Interviewer: The target is UPF0235 protein SLG_03290, from Alphaproteobacteria: MPVRRDGADLMLAVRLTPRAARERIGSTFADAHGQRWLQVSVTAPPDKGRANAALIALLARRLRLPQSSILLETGDTNRLKRLRLTGADPGAEESLRDIAGQERSTA

The starting binder is an antibody Fv: VH: QVQLVQSGAEVKKPGASVKVSCKAFGYTFTSYLIHWVRQAPGQGLEWVGWIVPDFGMTNYAQKFQGRVTMTRDTSISTAYMELSRLRSDDTAVYYCARAKPSTLFFDIWGQGTMVTVSS VL: DIQMTQSPSSVSASVGDRVTIACRASESISSNLNWYQQRPGKAPQLLIYAASNLESGVPSRFSGSGSGTDFTLTINSLQPEDFATYYCQQEYKKPRTFGGGTKLEIK

Where is the site?

Designer: It centres on the target strand from I70 to T74, with the loop from G75 to N78, strand residues R84 and T86, and helical patches around N52 and S68. Target residues have no prefix, while H: and L: mark the binder's heavy and light chains, each numbered sequentially. All structures and binding changes here are computed, not measured.

Interviewer: What does H:M57->Q do in CDR-H2?

Designer: It scores below the start, which remains the baseline, our best design so far. A polar amide replaces a hydrophobic side chain, but neither design is placed reliably on the target, so contacts offer no explanation.

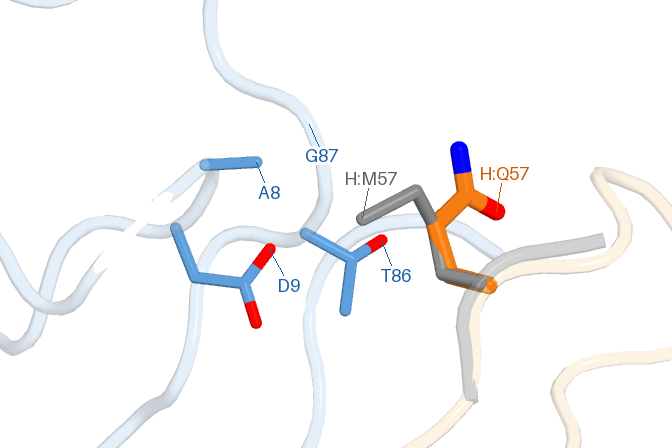
H:M57->Q near target D9, T86 and G87, with the old side chain gray, the new one orange and target residues blue. The close-ups each come from a single predicted structure, whose polar contacts are dashed; some don't hold up in repeat predictions, and the text doesn't count them.

Interviewer: And H:F55->S with H:S102->V?

Designer: The pair ranks lower and is dropped. CDR-H2 loses an aromatic ring and CDR-H3 gains a branched side chain, with the binding geometry still uncertain.

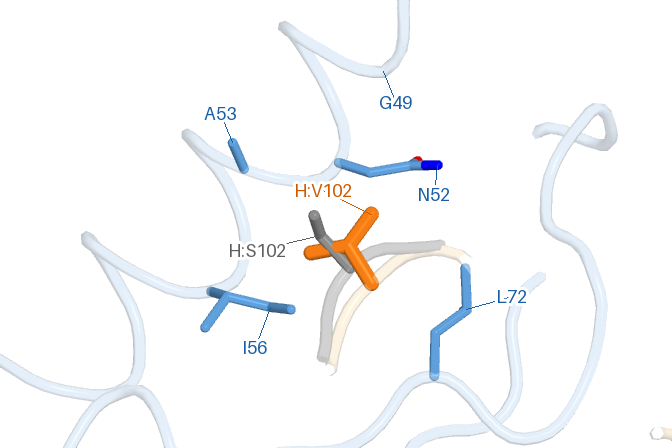
H:S102->V with target N52, A53 and I56.

Interviewer: How about H:P101->S with L:S31->F?

Designer: That is predicted to impair binding, so the start stays. Serine should loosen CDR-H3 and phenylalanine adds bulk to CDR-L1, but there is no dependable complex to interpret.

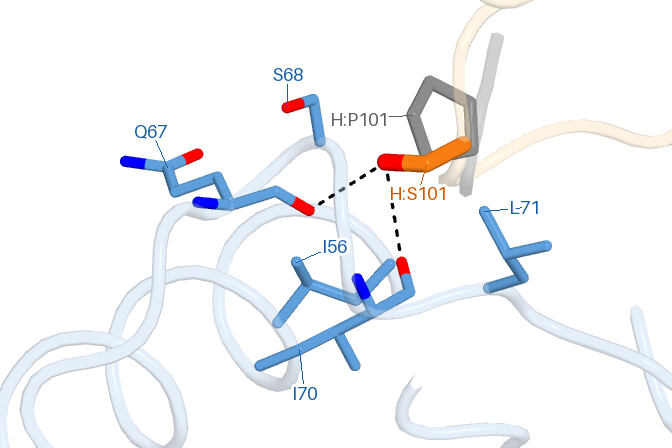
H:P101->S with target I56, S68 and L71.

Interviewer: What about H:M57->N with H:T103->R?

Designer: This step ranks higher and becomes the baseline. The model now settles on a binding geometry. H:N57 rests against T86 and hydrogen-bonds to it. In CDR-H3, H:R103 forms a salt bridge with D76, lies against G49 and hydrogen-bonds to the K48 backbone. Either substitution could be responsible.

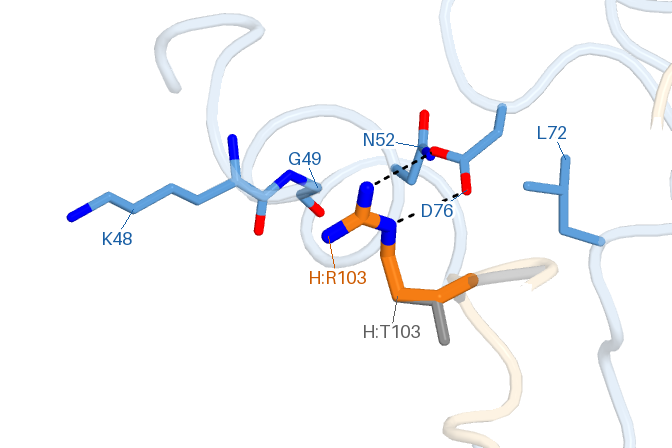
H:T103->R with target K48, G49 and D76.

Interviewer: What happens with H:P101->A and H:S102->G?

Designer: They score far below the baseline and are discarded. H:P101 normally sits against L71 and makes a backbone-to-backbone hydrogen bond with L72, while H:S102 contacts N52 and A53, its backbone bonding to N52. The variant has no reliable placement. Both substitutions add flexibility, which may cost the loop the shape those bonds need.

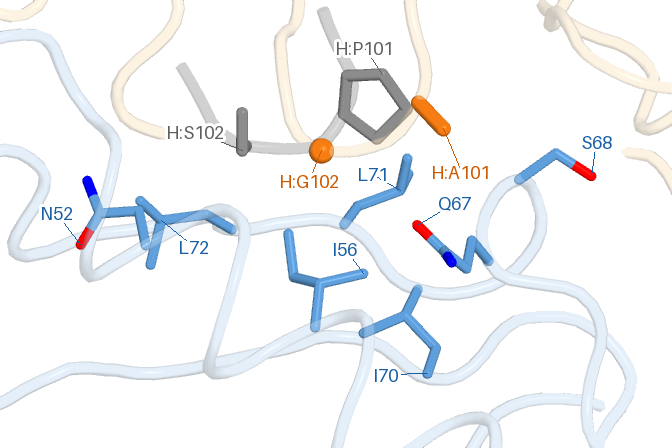
H:P101->A and H:S102->G with target N52, L71 and L72.

Interviewer: And L:E91->T, in CDR-L3?

Designer: It is predicted to improve binding and is kept. Glutamate only grazes T74, threonine grazes E73 and T74, and H:L104 loses a backbone hydrogen bond to D76, so contacts explain little. Removing a negative charge near the acidic E73 and D76 may help.

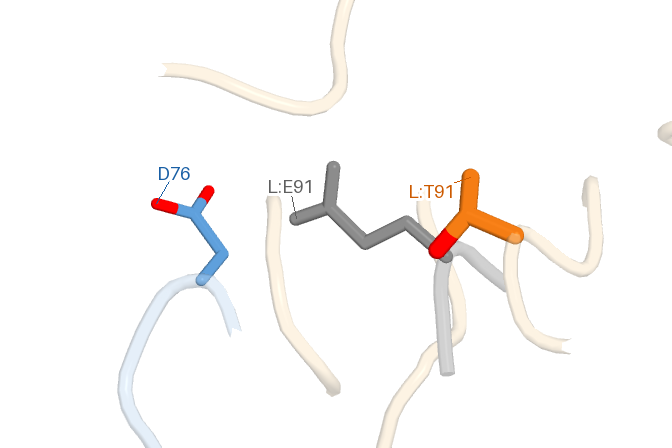
L:E91->T with target D76.

Interviewer: What does L:N32->E do in CDR-L1?

Designer: It ranks far higher and joins the baseline. Asparagine only brushes G75, whereas glutamate fits against it and hydrogen-bonds to the D76 backbone. The longer side chain probably reaches a backbone NH, which would explain how an acid suits a spot beside an acidic residue.

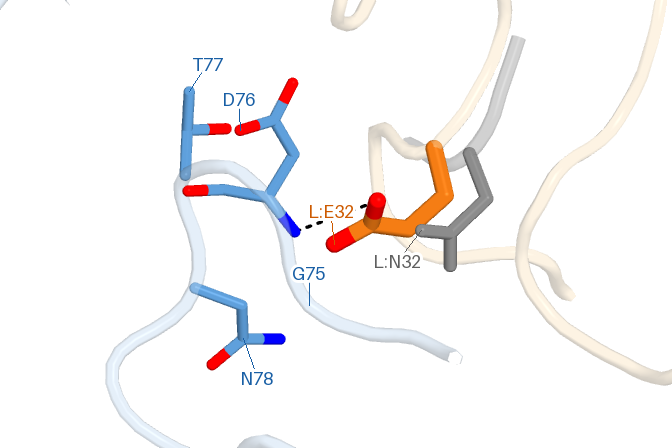
L:N32->E with target G75, D76 and T77.

Interviewer: And H:R103->T on its own?

Designer: That scores below the baseline, so arginine stays. Threonine just skims L72 and D76, giving up the salt bridge, the K48 bond and the G49 contact, although L:E32 gains a bond to the G75 backbone. This isolates a contribution from arginine, probably through its reach and positive charge.

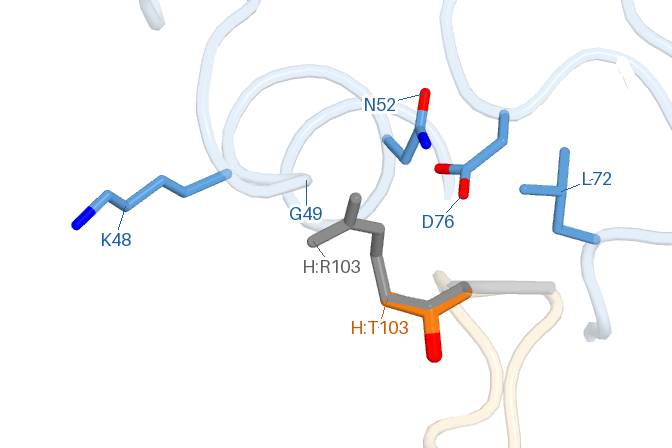
H:R103->T with target K48, G49 and D76.

Interviewer: How does H:P101->L fare?

Designer: It ranks about level, and proline is retained. Leucine keeps the L71 contact and the L72 backbone bond and also reaches S68, while H:N57 loses its bond to T86. The proline ring itself therefore seems dispensable.

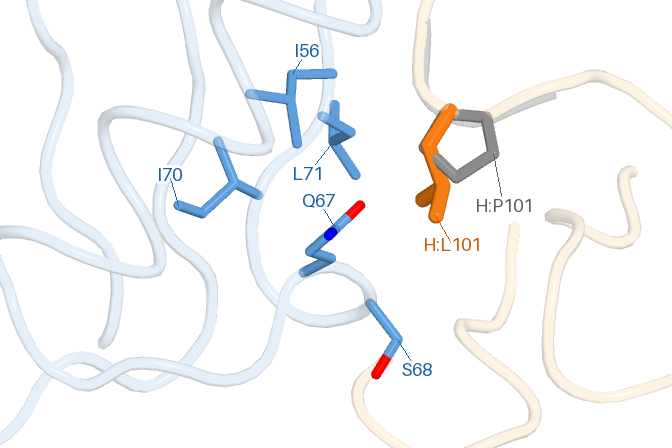
H:P101->L with target S68, I70 and L71.

Interviewer: What about H:R103->Y with L:E32->T?

Designer: The pair is predicted to impair binding severely and is set aside. The original residues hold D76 by both side chain and backbone, and the variant cannot be placed with confidence. Tyrosine lacks the charge and threonine the reach, so both holds may fail together.

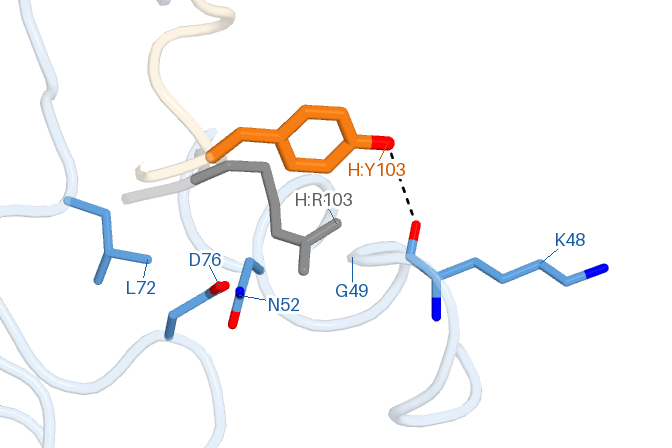
H:R103->Y with target K48, G49 and D76.

Interviewer: And H:L104->V, in CDR-H3?

Designer: Predicted binding is essentially unchanged, and leucine stays. Leucine lies across L72, E73, T74 and D76. The shorter valine covers only L72 and D76, but its backbone bonds to D76, and L:R96 gains a bond to the E73 backbone. Those bonds may offset the lost packing.

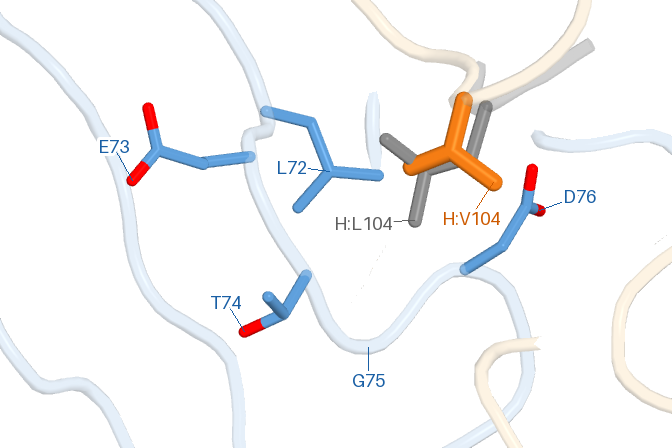
H:L104->V with target L72, E73, T74 and D76.

Interviewer: What comes of H:D54->T with L:R96->T?

Designer: This step ranks lower, leaving the baseline as it is. In CDR-H2, threonine keeps aspartate's hydrogen bond to S68 but not its close fit. In CDR-L3, arginine's light contact with L72 and E73 disappears. H:N57 also loses its T86 bond, and these losses cannot be weighed separately.

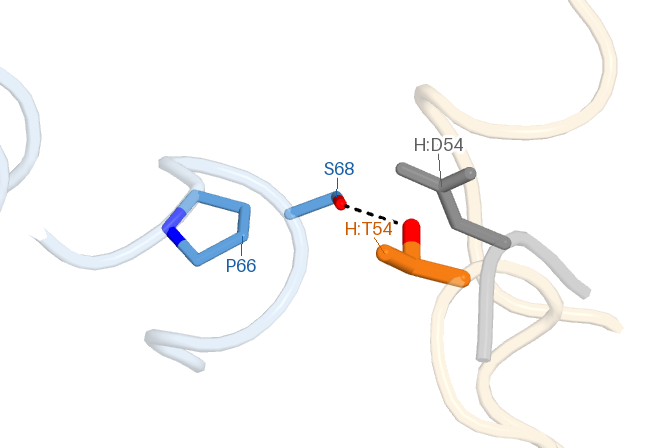
H:D54->T with target P66 and S68.

Interviewer: How about H:F55->N with H:N57->M?

Designer: Together they score above the baseline, and both carry forward. Position H:55 gives up the ring's contacts with P66, S68 and S69 and takes over hydrogen bonding to T86 from H:57. There, the restored methionine lies against T86 and G87. L:E32 also gains a bond to the G75 backbone. The benefit may come from dividing polar and packing roles between neighbours.

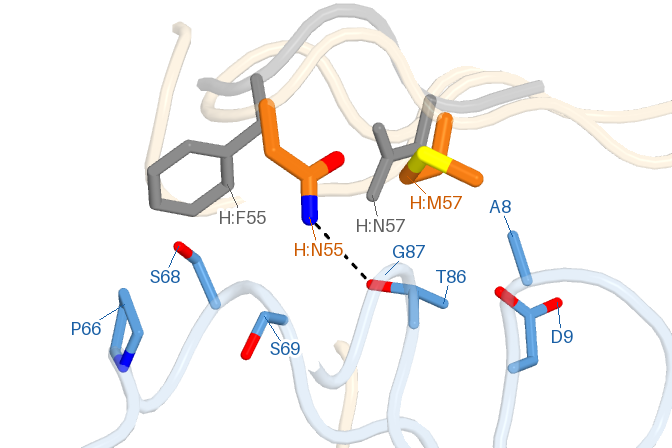
H:F55->N and H:N57->M with target P66, S68, T86 and G87.

Interviewer: And H:W50->S with H:P101->I?

Designer: They rank far lower and are dropped. In CDR-H2, tryptophan spans L71, R84 and T86, where serine makes no lasting contact. Isoleucine keeps proline's interactions and adds I56. New bonds elsewhere, including a salt bridge from L:K94 to E73, do not compensate. Since H:101 tolerates leucine, I suspect the missing tryptophan, though it is not isolated.

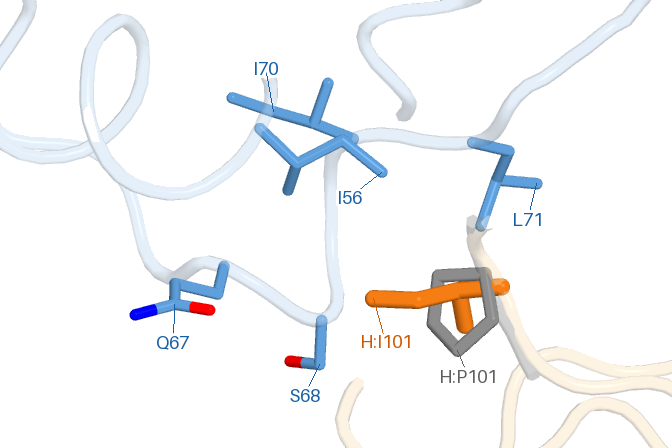
H:P101->I with target I56, S68 and L71.

Interviewer: What about H:R103->T with L:E32->N?

Designer: That is predicted to impair binding, so neither is kept. Threonine loses the interactions with K48, G49 and D76 and merely brushes L72. Asparagine loses the backbone bonds to G75 and D76. Both side chains look too short, consistent with the single substitutions.

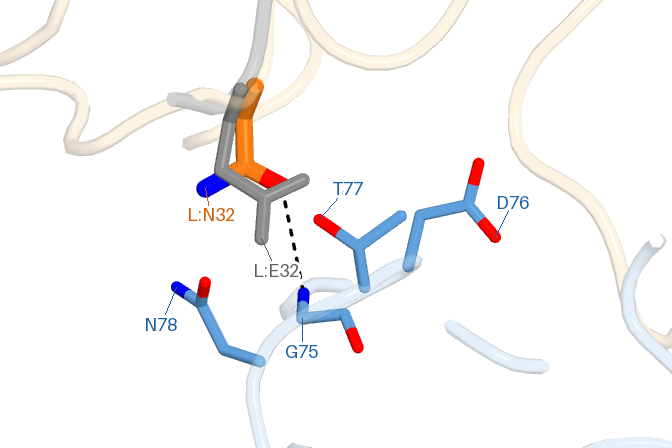
L:E32->N with target G75, D76 and T77.

Interviewer: And L:E32->N with L:T91->G?

Designer: This scores far below the baseline, which stands. The G75 and D76 bonds go again, and glycine loses a faint contact with T74, while bonds appear from H:T30 to S68 and from L:S30 to N78. Glycine may also loosen CDR-L3, but its share is unknown.

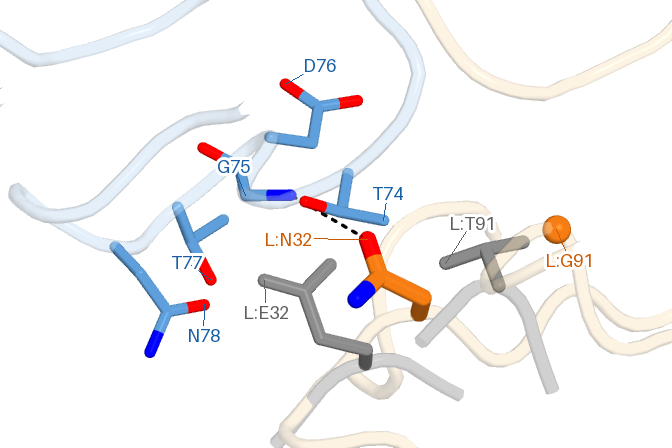
L:E32->N and L:T91->G with target T74, G75 and D76.

Interviewer: What do H:L33->R and H:L104->F do?

Designer: They rank far lower and are not adopted. Arginine in CDR-H1 still meets L71, and phenylalanine covers the same residues as leucine. Despite gains at S68 and T77, H:S102 loses its bond to N52 and L:E32 its bond to G75. The extra bulk may shift the loops, or a charge may sit poorly against the hydrophobic L71.

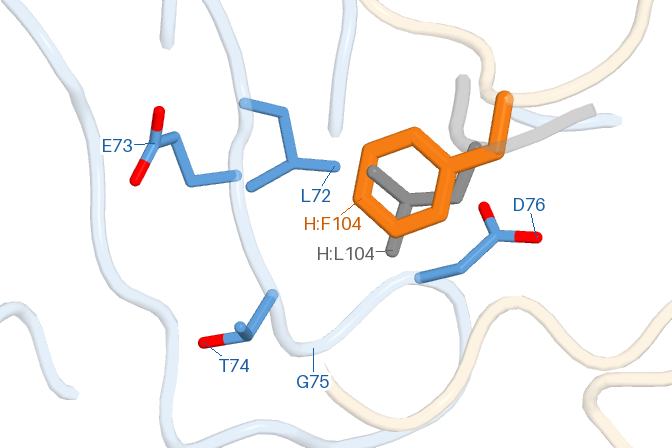
H:L104->F with target L72, E73, T74 and D76.

Interviewer: Which design ranks highest overall?

Designer: The one carrying H:F55->N, H:T103->R, L:N32->E and L:E91->T. It scores far above the start and has a confidently modelled interface: VH: QVQLVQSGAEVKKPGASVKVSCKAFGYTFTSYLIHWVRQAPGQGLEWVGWIVPDNGMTNYAQKFQGRVTMTRDTSISTAYMELSRLRSDDTAVYYCARAKPSRLFFDIWGQGTMVTVSS VL: DIQMTQSPSSVSASVGDRVTIACRASESISSELNWYQQRPGKAPQLLIYAASNLESGVPSRFSGSGSGTDFTLTINSLQPEDFATYYCQQTYKKPRTFGGGTKLEIK

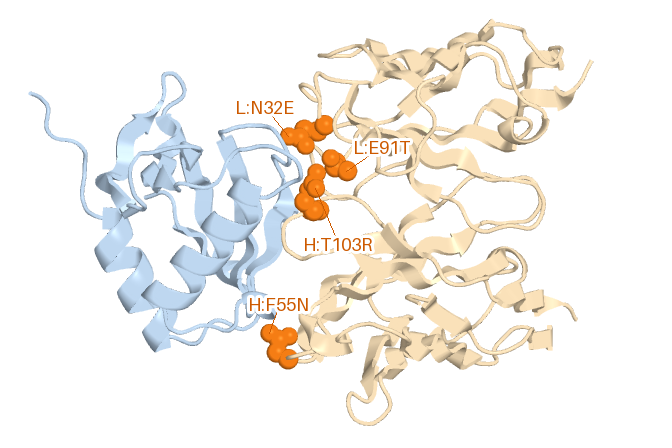
The whole final complex, with the target pale blue, the binder pale orange and side chains that differ from the start as orange spheres.

Interviewer: So what does this target want from a binder?

Designer: The predictions favor hydrophobic cover for L71, supplied by H:L33, H:W50, H:V52 and H:P101, with the CDR-H3 backbone bonding to L72 and N52. Around D76 they favor long, charged side chains: arginine at H:103 for the salt bridge and glutamate at L:32 for the loop backbone. Nearby, L:91 ranks higher with threonine than with glutamate. At T86, they favor asparagine at H:55 for hydrogen bonding, paired with methionine at H:57 for packing.

Leucine at H:101 and valine at H:104 appear tolerated. The predictions argue against shortening H:103 or L:32. Less certainly, because the evidence comes from paired substitutions, they also disfavor glycine at H:102 or L:91, a small residue at H:50, and added charge or bulk at H:33 and H:104.